Mutating a nanobody against an acyl-CoA thioesterase

The target, acyl-CoA thioesterase from Caedibacter taeniospiralis: MSFTVKIPVRWADTDAYQHVNNSVYFRYFEEVRFQWQEGQLRFKQWTKAHALQFVIASQKADYKKPVTYPNMLKIKQTPLMISNSSFTLAYEITLENDDNVYCTGEVKLVCFDPKTKRPYKMPDDIKSLLENA

The starting nanobody (VHH): QVQLVESGGGLVQAGGSLRLSCAASGSISNIVRMGWYRQAPGKERELVAAITILGSTGYADSVKGRFTISRDNAKNTVYLQMNSLKPEDTAVYYCNFLVDDISAYDNGVIHYWGKGTPVTVSS

The site centred on the target strand running through Thr78, Pro79, Leu80 and Met81, a largely hydrophobic stretch. Neighbouring strands contributed Ala90, Glu92, Thr104 and Glu106, while the target's N-terminus and a helix bearing Lys127, Glu131 and Asn132 completed the surface. Numbering is sequential along each chain and follows no antibody scheme.

At the start, nanobody Leu98, Ala50 and Leu47 lay against target Pro79, Leu80 and Met81, respectively. Its Arg33, Tyr37, Glu44 and His111 made polar contacts with the helix, and CDR3 held the target's N-terminus. All structures and binding outcomes here are in silico predictions from a model, not measurements.

1. The first design changed serine 56 to aspartate, leucine 98 to glutamate and aspartate 101 to threonine. Predicted affinity was far lower than for the starting nanobody. Ser56 had hydrogen-bonded to target Glu106, Leu98 had covered target Pro79, and Asp101 had paired its backbone with that of target Met1. The variant could not be placed reliably, but one new carboxylate beside an acid and another against a nonpolar ring were plausible liabilities.

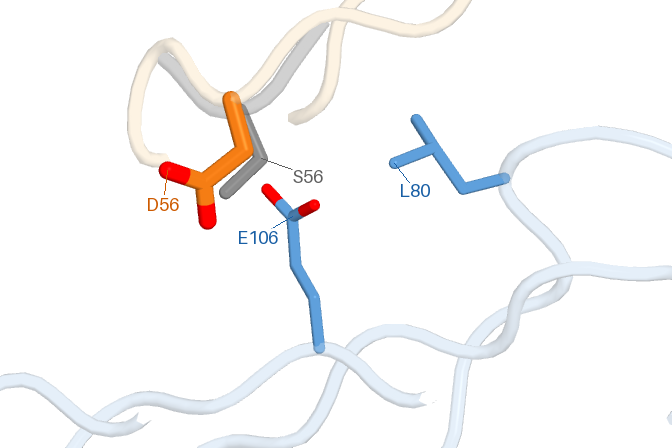
Serine 56 to aspartate, overlaid on the earlier pose near target Leu80 and Glu106, with the old side chain gray, the new one orange and target residues blue. These views use one predicted model apiece and draw its polar contacts as dashes; the discussion ignores those that don't recur across predictions.

2. Serine 56 to isoleucine came with leucine 98 to isoleucine, aspartate 100 to glutamate and alanine 104 to serine. This design underperformed the start in silico. The mutations looked mostly conservative, yet they altered the residues meeting target Glu106, Pro79, Ser2 and Lys76 all at once. With no dependable structure, the loss could not be assigned to any one of them.

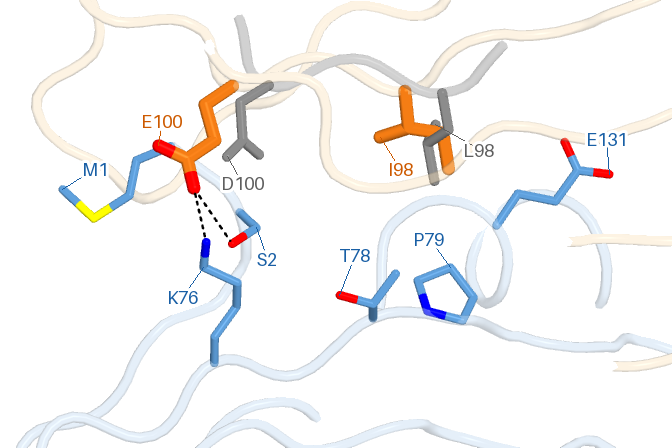
Aspartate 100 to glutamate and leucine 98 to isoleucine, with target Ser2, Lys76 and Pro79.

3. Aspartate 100 to phenylalanine was tried alone, and computed binding went down sharply. In CDR3, Asp100 had formed a salt bridge with target Lys76 and hydrogen bonds with target Ser2. A phenyl ring can supply neither and needs more room, which probably explained why no convincing complex emerged.

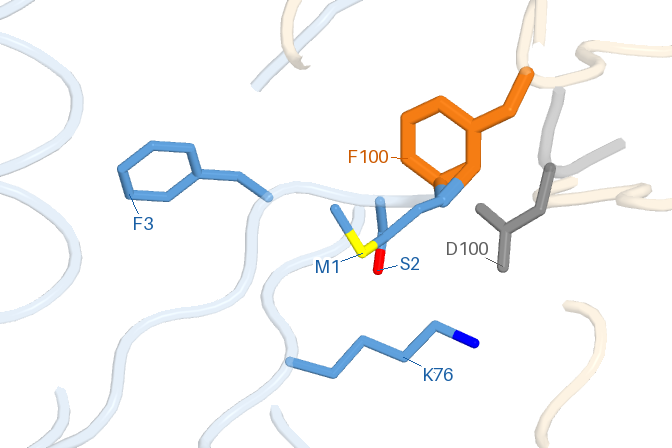
Aspartate 100 to phenylalanine, with target Met1, Ser2, Phe3 and Lys76.

4. Changing aspartate 100 to proline left predicted affinity far below the start. The binding geometry was uncertain, but proline likewise offers no polar group to target Ser2 or Lys76. Its ring also restricts the backbone and may have distorted the loop.

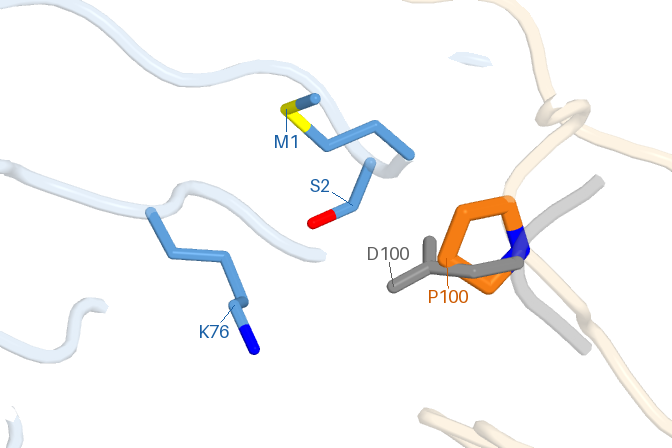
Aspartate 100 to proline, with target Met1, Ser2 and Lys76.

5. The single mutation leucine 98 to methionine outperformed the start in silico and became the running best. Both side chains rested on target Pro79, so the partner was unchanged. Methionine is similarly hydrophobic but unbranched and more flexible, and it may have fitted the proline ring more comfortably.

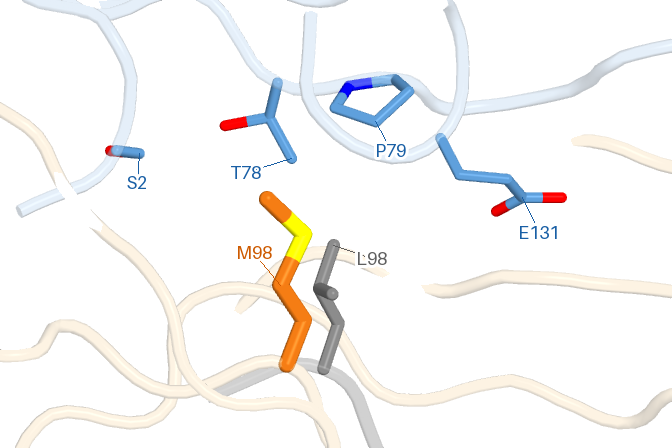
Leucine 98 to methionine, with target Thr78, Pro79 and Glu131.

6. Three adjacent CDR2 mutations followed: threonine 57 to lysine, glycine 58 to serine and tyrosine 59 to leucine. Computed binding fell far below the running best. The original residues had only grazed target Leu80, Met81 and Glu106, and the variant had no trustworthy placement. Lost contacts explained little, although a change in local backbone shape was possible.

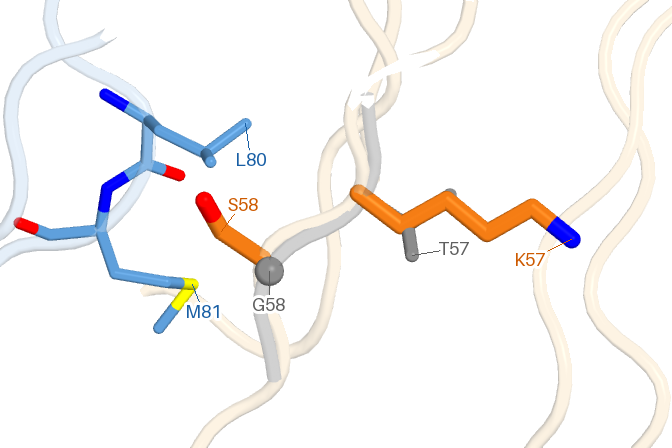
Glycine 58 to serine and threonine 57 to lysine, overlaid on the earlier pose near target Leu80 and Met81.

7. This design combined arginine 33 to valine, glycine 58 to tyrosine, tyrosine 59 to valine and asparagine 107 to valine. Its predicted affinity was much lower. Arg33 had hydrogen-bonded to the backbone of target Pro79 and paired with target Glu131, while Asn107 had bonded to the backbone of target Thr4. Valine side chains can do none of this, but the complex was poorly defined and the CDR2 mutations could equally have contributed.

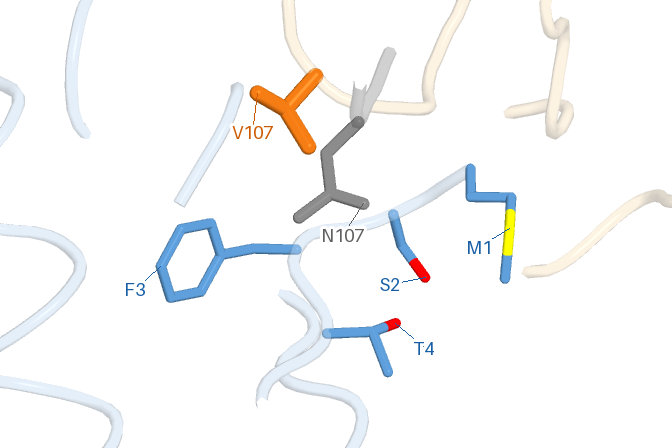
Asparagine 107 to valine, overlaid on the earlier pose near target Met1, Ser2, Phe3 and Thr4.

8. Glycine 58 to lysine, on its own, underperformed heavily in silico. Gly58 had made only glancing contact with target Leu80 and Met81, yet replacing it left no reliable binding mode. Glycine may have mattered because it let CDR2 approach this hydrophobic strand closely, or because it allowed a particular backbone conformation.

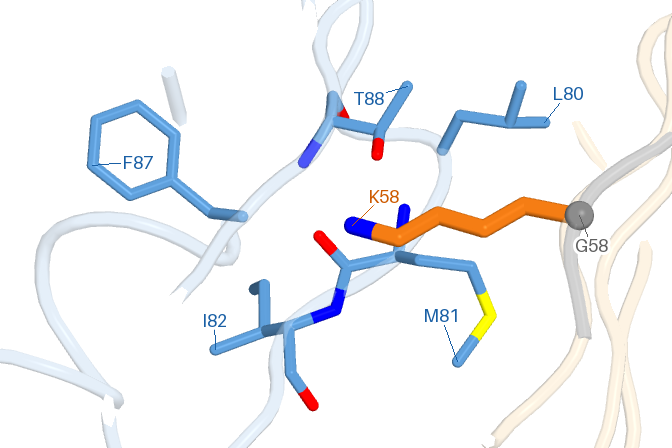
Glycine 58 to lysine, overlaid on the earlier pose near target Leu80, Met81 and Ile82.

9. With alanine 50 to valine, computed binding dropped steeply. The methyl group of Ala50 had sat directly against target Leu80. Valine kept the hydrophobic character but gave no credible complex, suggesting that there was no room for a branched side chain.

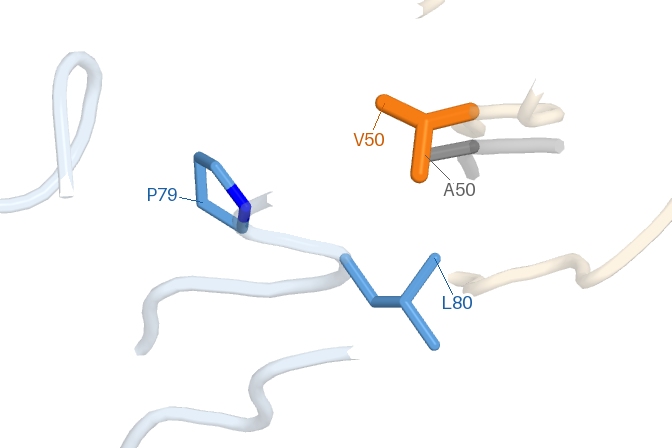
Alanine 50 to valine, with target Pro79 and Leu80.

10. The next design carried isoleucine 53 to proline, serine 56 to isoleucine, aspartate 100 to glutamate and isoleucine 102 to proline. Predicted affinity was higher, and all four entered the running best. Position 56 traded its hydrogen bond to target Glu106 for packing against target Ala90 and Thr104, whose methyl groups suit an aliphatic partner. Glu100 kept the salt bridge to target Lys76 but lost the contacts with Met1 and Ser2. Neither proline touched the target consistently, though they may have stiffened their loops. The new packing was an appealing explanation, but Ile56 and Glu100 had also appeared in design 2, so the accompanying mutations evidently mattered.

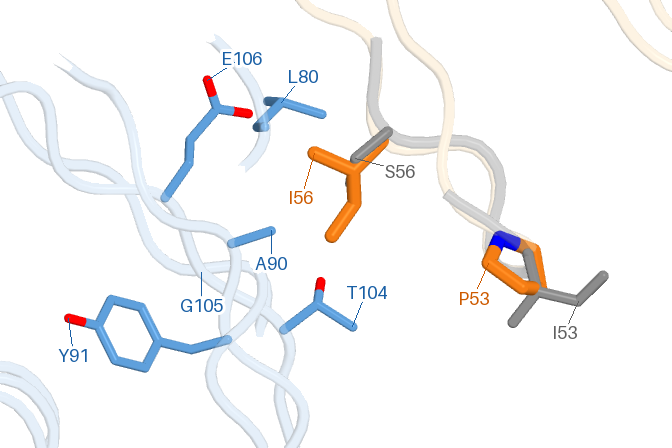
Serine 56 to isoleucine and isoleucine 53 to proline, with target Leu80, Ala90, Thr104 and Glu106.

11. Valine 32 to phenylalanine was paired with threonine 52 to serine, and the design underperformed by a wide margin in silico. Val32 had nestled against target Lys76 and Thr78, whereas Thr52 had only brushed target Leu80 and Ala90. The ring may have been too bulky, but without a dependable structure or separate mutations this remained a guess.

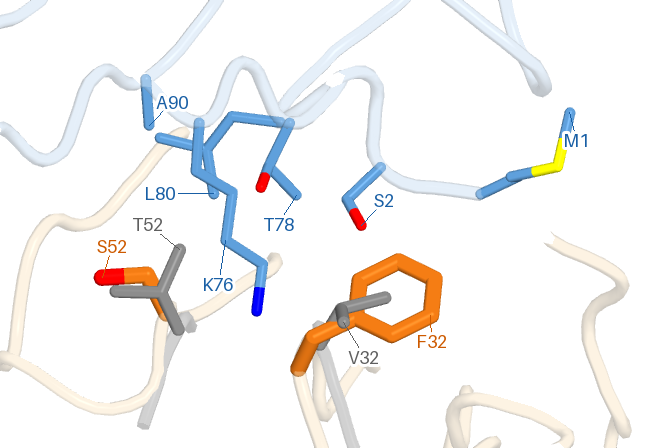
Valine 32 to phenylalanine and threonine 52 to serine, with target Lys76, Thr78, Leu80 and Ala90.

12. Valine 32 to leucine was paired with glutamate 100 to aspartate. Computed binding went up, making this the running best. Position 32 shifted its packing from target Lys76 and Thr78 to Ser2. The restored Asp100 lacked the salt bridge to target Lys76, but lay against target Met1 and hydrogen-bonded to the backbone of Met1 and Ser2. Both mutations thus moved contacts toward the target's N-terminus, and a better hold there may have produced the gain.

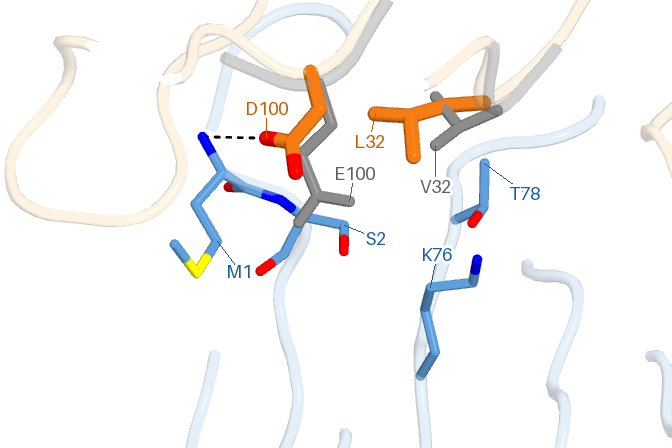
Valine 32 to leucine and glutamate 100 to aspartate, with target Met1, Ser2, Lys76 and Thr78.

13. Leucine 54 to glycine, isoleucine 56 to valine, glycine 58 to tyrosine and aspartate 101 to asparagine together gave far lower predicted affinity. Leu54 had contacted target Glu92 and Val101, and Ile56 had covered target Ala90, Thr104 and Glu106. Shortening both may have cost packing, although the new contacts could not be established. The design also replaced Gly58, which had already looked intolerant of change.

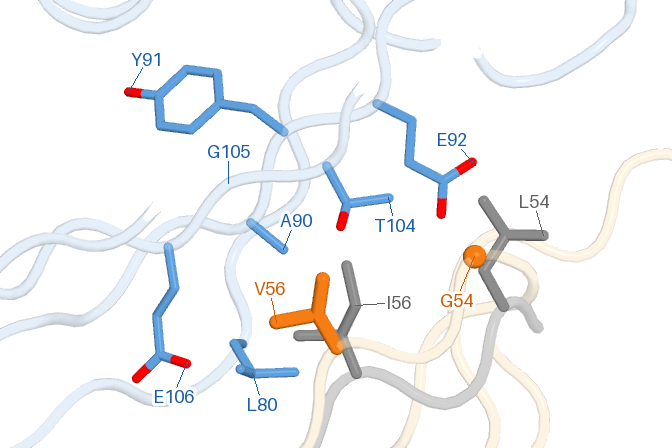
Isoleucine 56 to valine and leucine 54 to glycine, with target Ala90, Glu92, Thr104 and Glu106.

14. Alanine 50 to leucine came with leucine 54 to tyrosine, asparagine 107 to methionine and histidine 111 to serine. Computed binding went far down, and the nanobody docked differently. Leu50 now met target Tyr69 and Pro70, Tyr54 met target Asn97, and Met107 lay on target Tyr63, Lys65 and Pro66. Ser111 had no stable partner, whereas His111 had hydrogen-bonded to target Glu131 and Asn132. Crowding at position 50 and loss of those bonds may have disfavored the original arrangement.

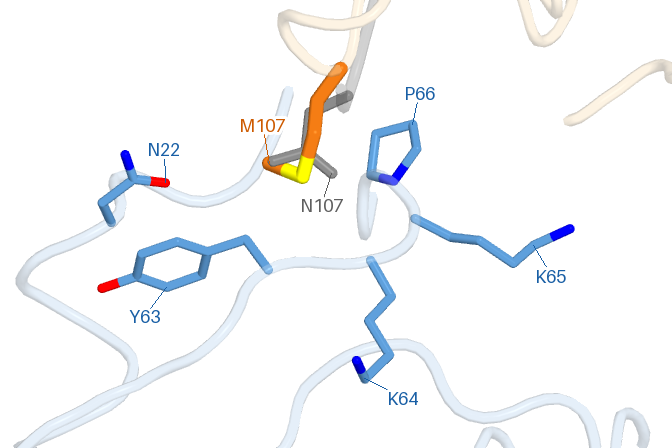
Asparagine 107 to methionine, with the old binder overlaid on the new pose near target Tyr63, Lys65 and Pro66.

15. Four CDR3 mutations came together: methionine 98 to isoleucine, alanine 104 to serine, tyrosine 105 to serine and asparagine 107 to glycine. The design greatly underperformed in silico. Ile98 lost the packing on target Pro79 and only skimmed Glu131, while nanobody Arg33 moved its hydrogen bond from the backbone of target Pro79 to that of Leu80. The other mutated positions had little contact before or after, so a poor fit of the beta-branched Ile98 was the likeliest cause, though it was not isolated.

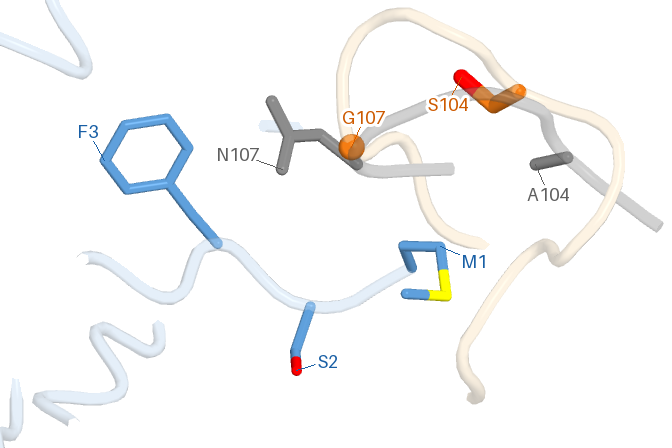
Asparagine 107 to glycine and alanine 104 to serine, with target Met1, Ser2 and Phe3.

16. Arginine 33 to histidine, as a lone mutation, made predicted affinity much lower. In the running best, Arg33 had lain along target Leu80 while hydrogen-bonding to the backbone of Pro79. No clear binding mode was found for the variant, and the shorter, stiffer histidine probably could not do both jobs.

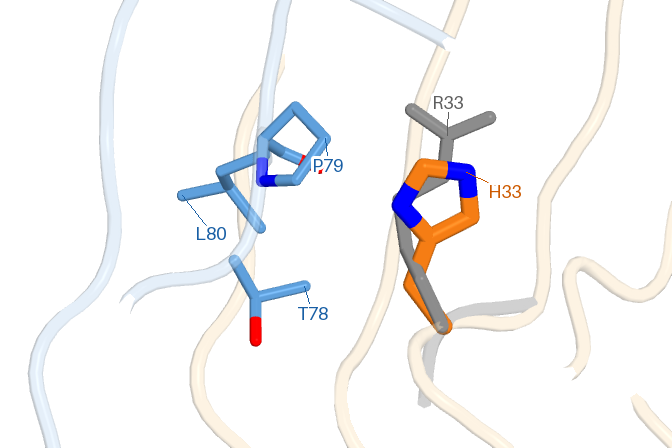
Arginine 33 to histidine, overlaid on the earlier pose near target Thr78, Pro79 and Leu80.

17. Leucine 54 to alanine was combined with threonine 57 to methionine and asparagine 107 to glycine. Computed binding rose, and all three were kept. Ala54 still touched target Glu92 but no longer Val101, Met57 remained marginal to target Leu80 and Glu106, and Gly107 only brushed the target's N-terminus. Nanobody Gly108 even lost its backbone hydrogen bond with target Met1. The contacts did not explain this gain.

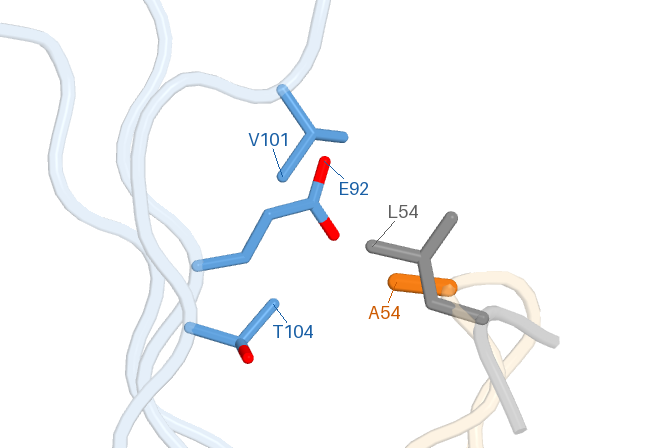
Leucine 54 to alanine, with target Glu92, Val101 and Thr104.

Design 17 was the best overall, with a confidently modelled interface and far higher predicted affinity than the start. It carried Leu32, Pro53, Ala54, Ile56, Met57, Met98, Pro102 and Gly107, with position 100 back at its original aspartate.

Its sequence: QVQLVESGGGLVQAGGSLRLSCAASGSISNILRMGWYRQAPGKERELVAAITPAGIMGYADSVKGRFTISRDNAKNTVYLQMNSLKPEDTAVYYCNFMVDDPSAYDGGVIHYWGKGTPVTVSS

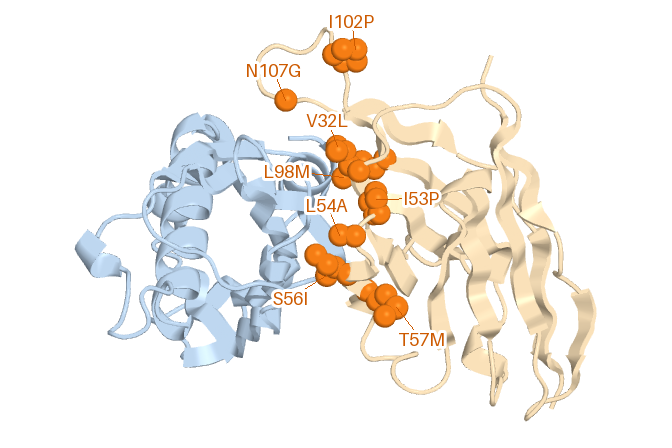
The final complex, with the target pale blue, the nanobody pale orange and side chains that differ from the start as orange spheres.

Against this target, the predictions favored a close fit over the strand from Pro79 to Met81. The firmest evidence came from single mutations in the nanobody: flexible, hydrophobic methionine was preferred at 98, long arginine at 33 to reach the target backbone, small alanine at 50, and glycine at 58. Nanobody Leu47 covered target Met81, while Tyr37, Glu44 and His111 supplied polar partners for the target helix and Val109 lay against target Met1 and Asn132, although none of these five was tested alone.

Around that core, the favored designs had aliphatic Ile56 over target Ala90, Thr104 and Glu106, Leu32 against target Ser2, and Ala54 against target Glu92, each supported only in combination with other mutations. At position 100 they had aspartate or glutamate, even though Asp100 was not among the main contacts of the final interface. The predictions argued against phenylalanine or proline there, against enlarging positions 50 or 58, and against shortening Arg33. Less directly, they also disfavored a charged or beta-branched residue at 98.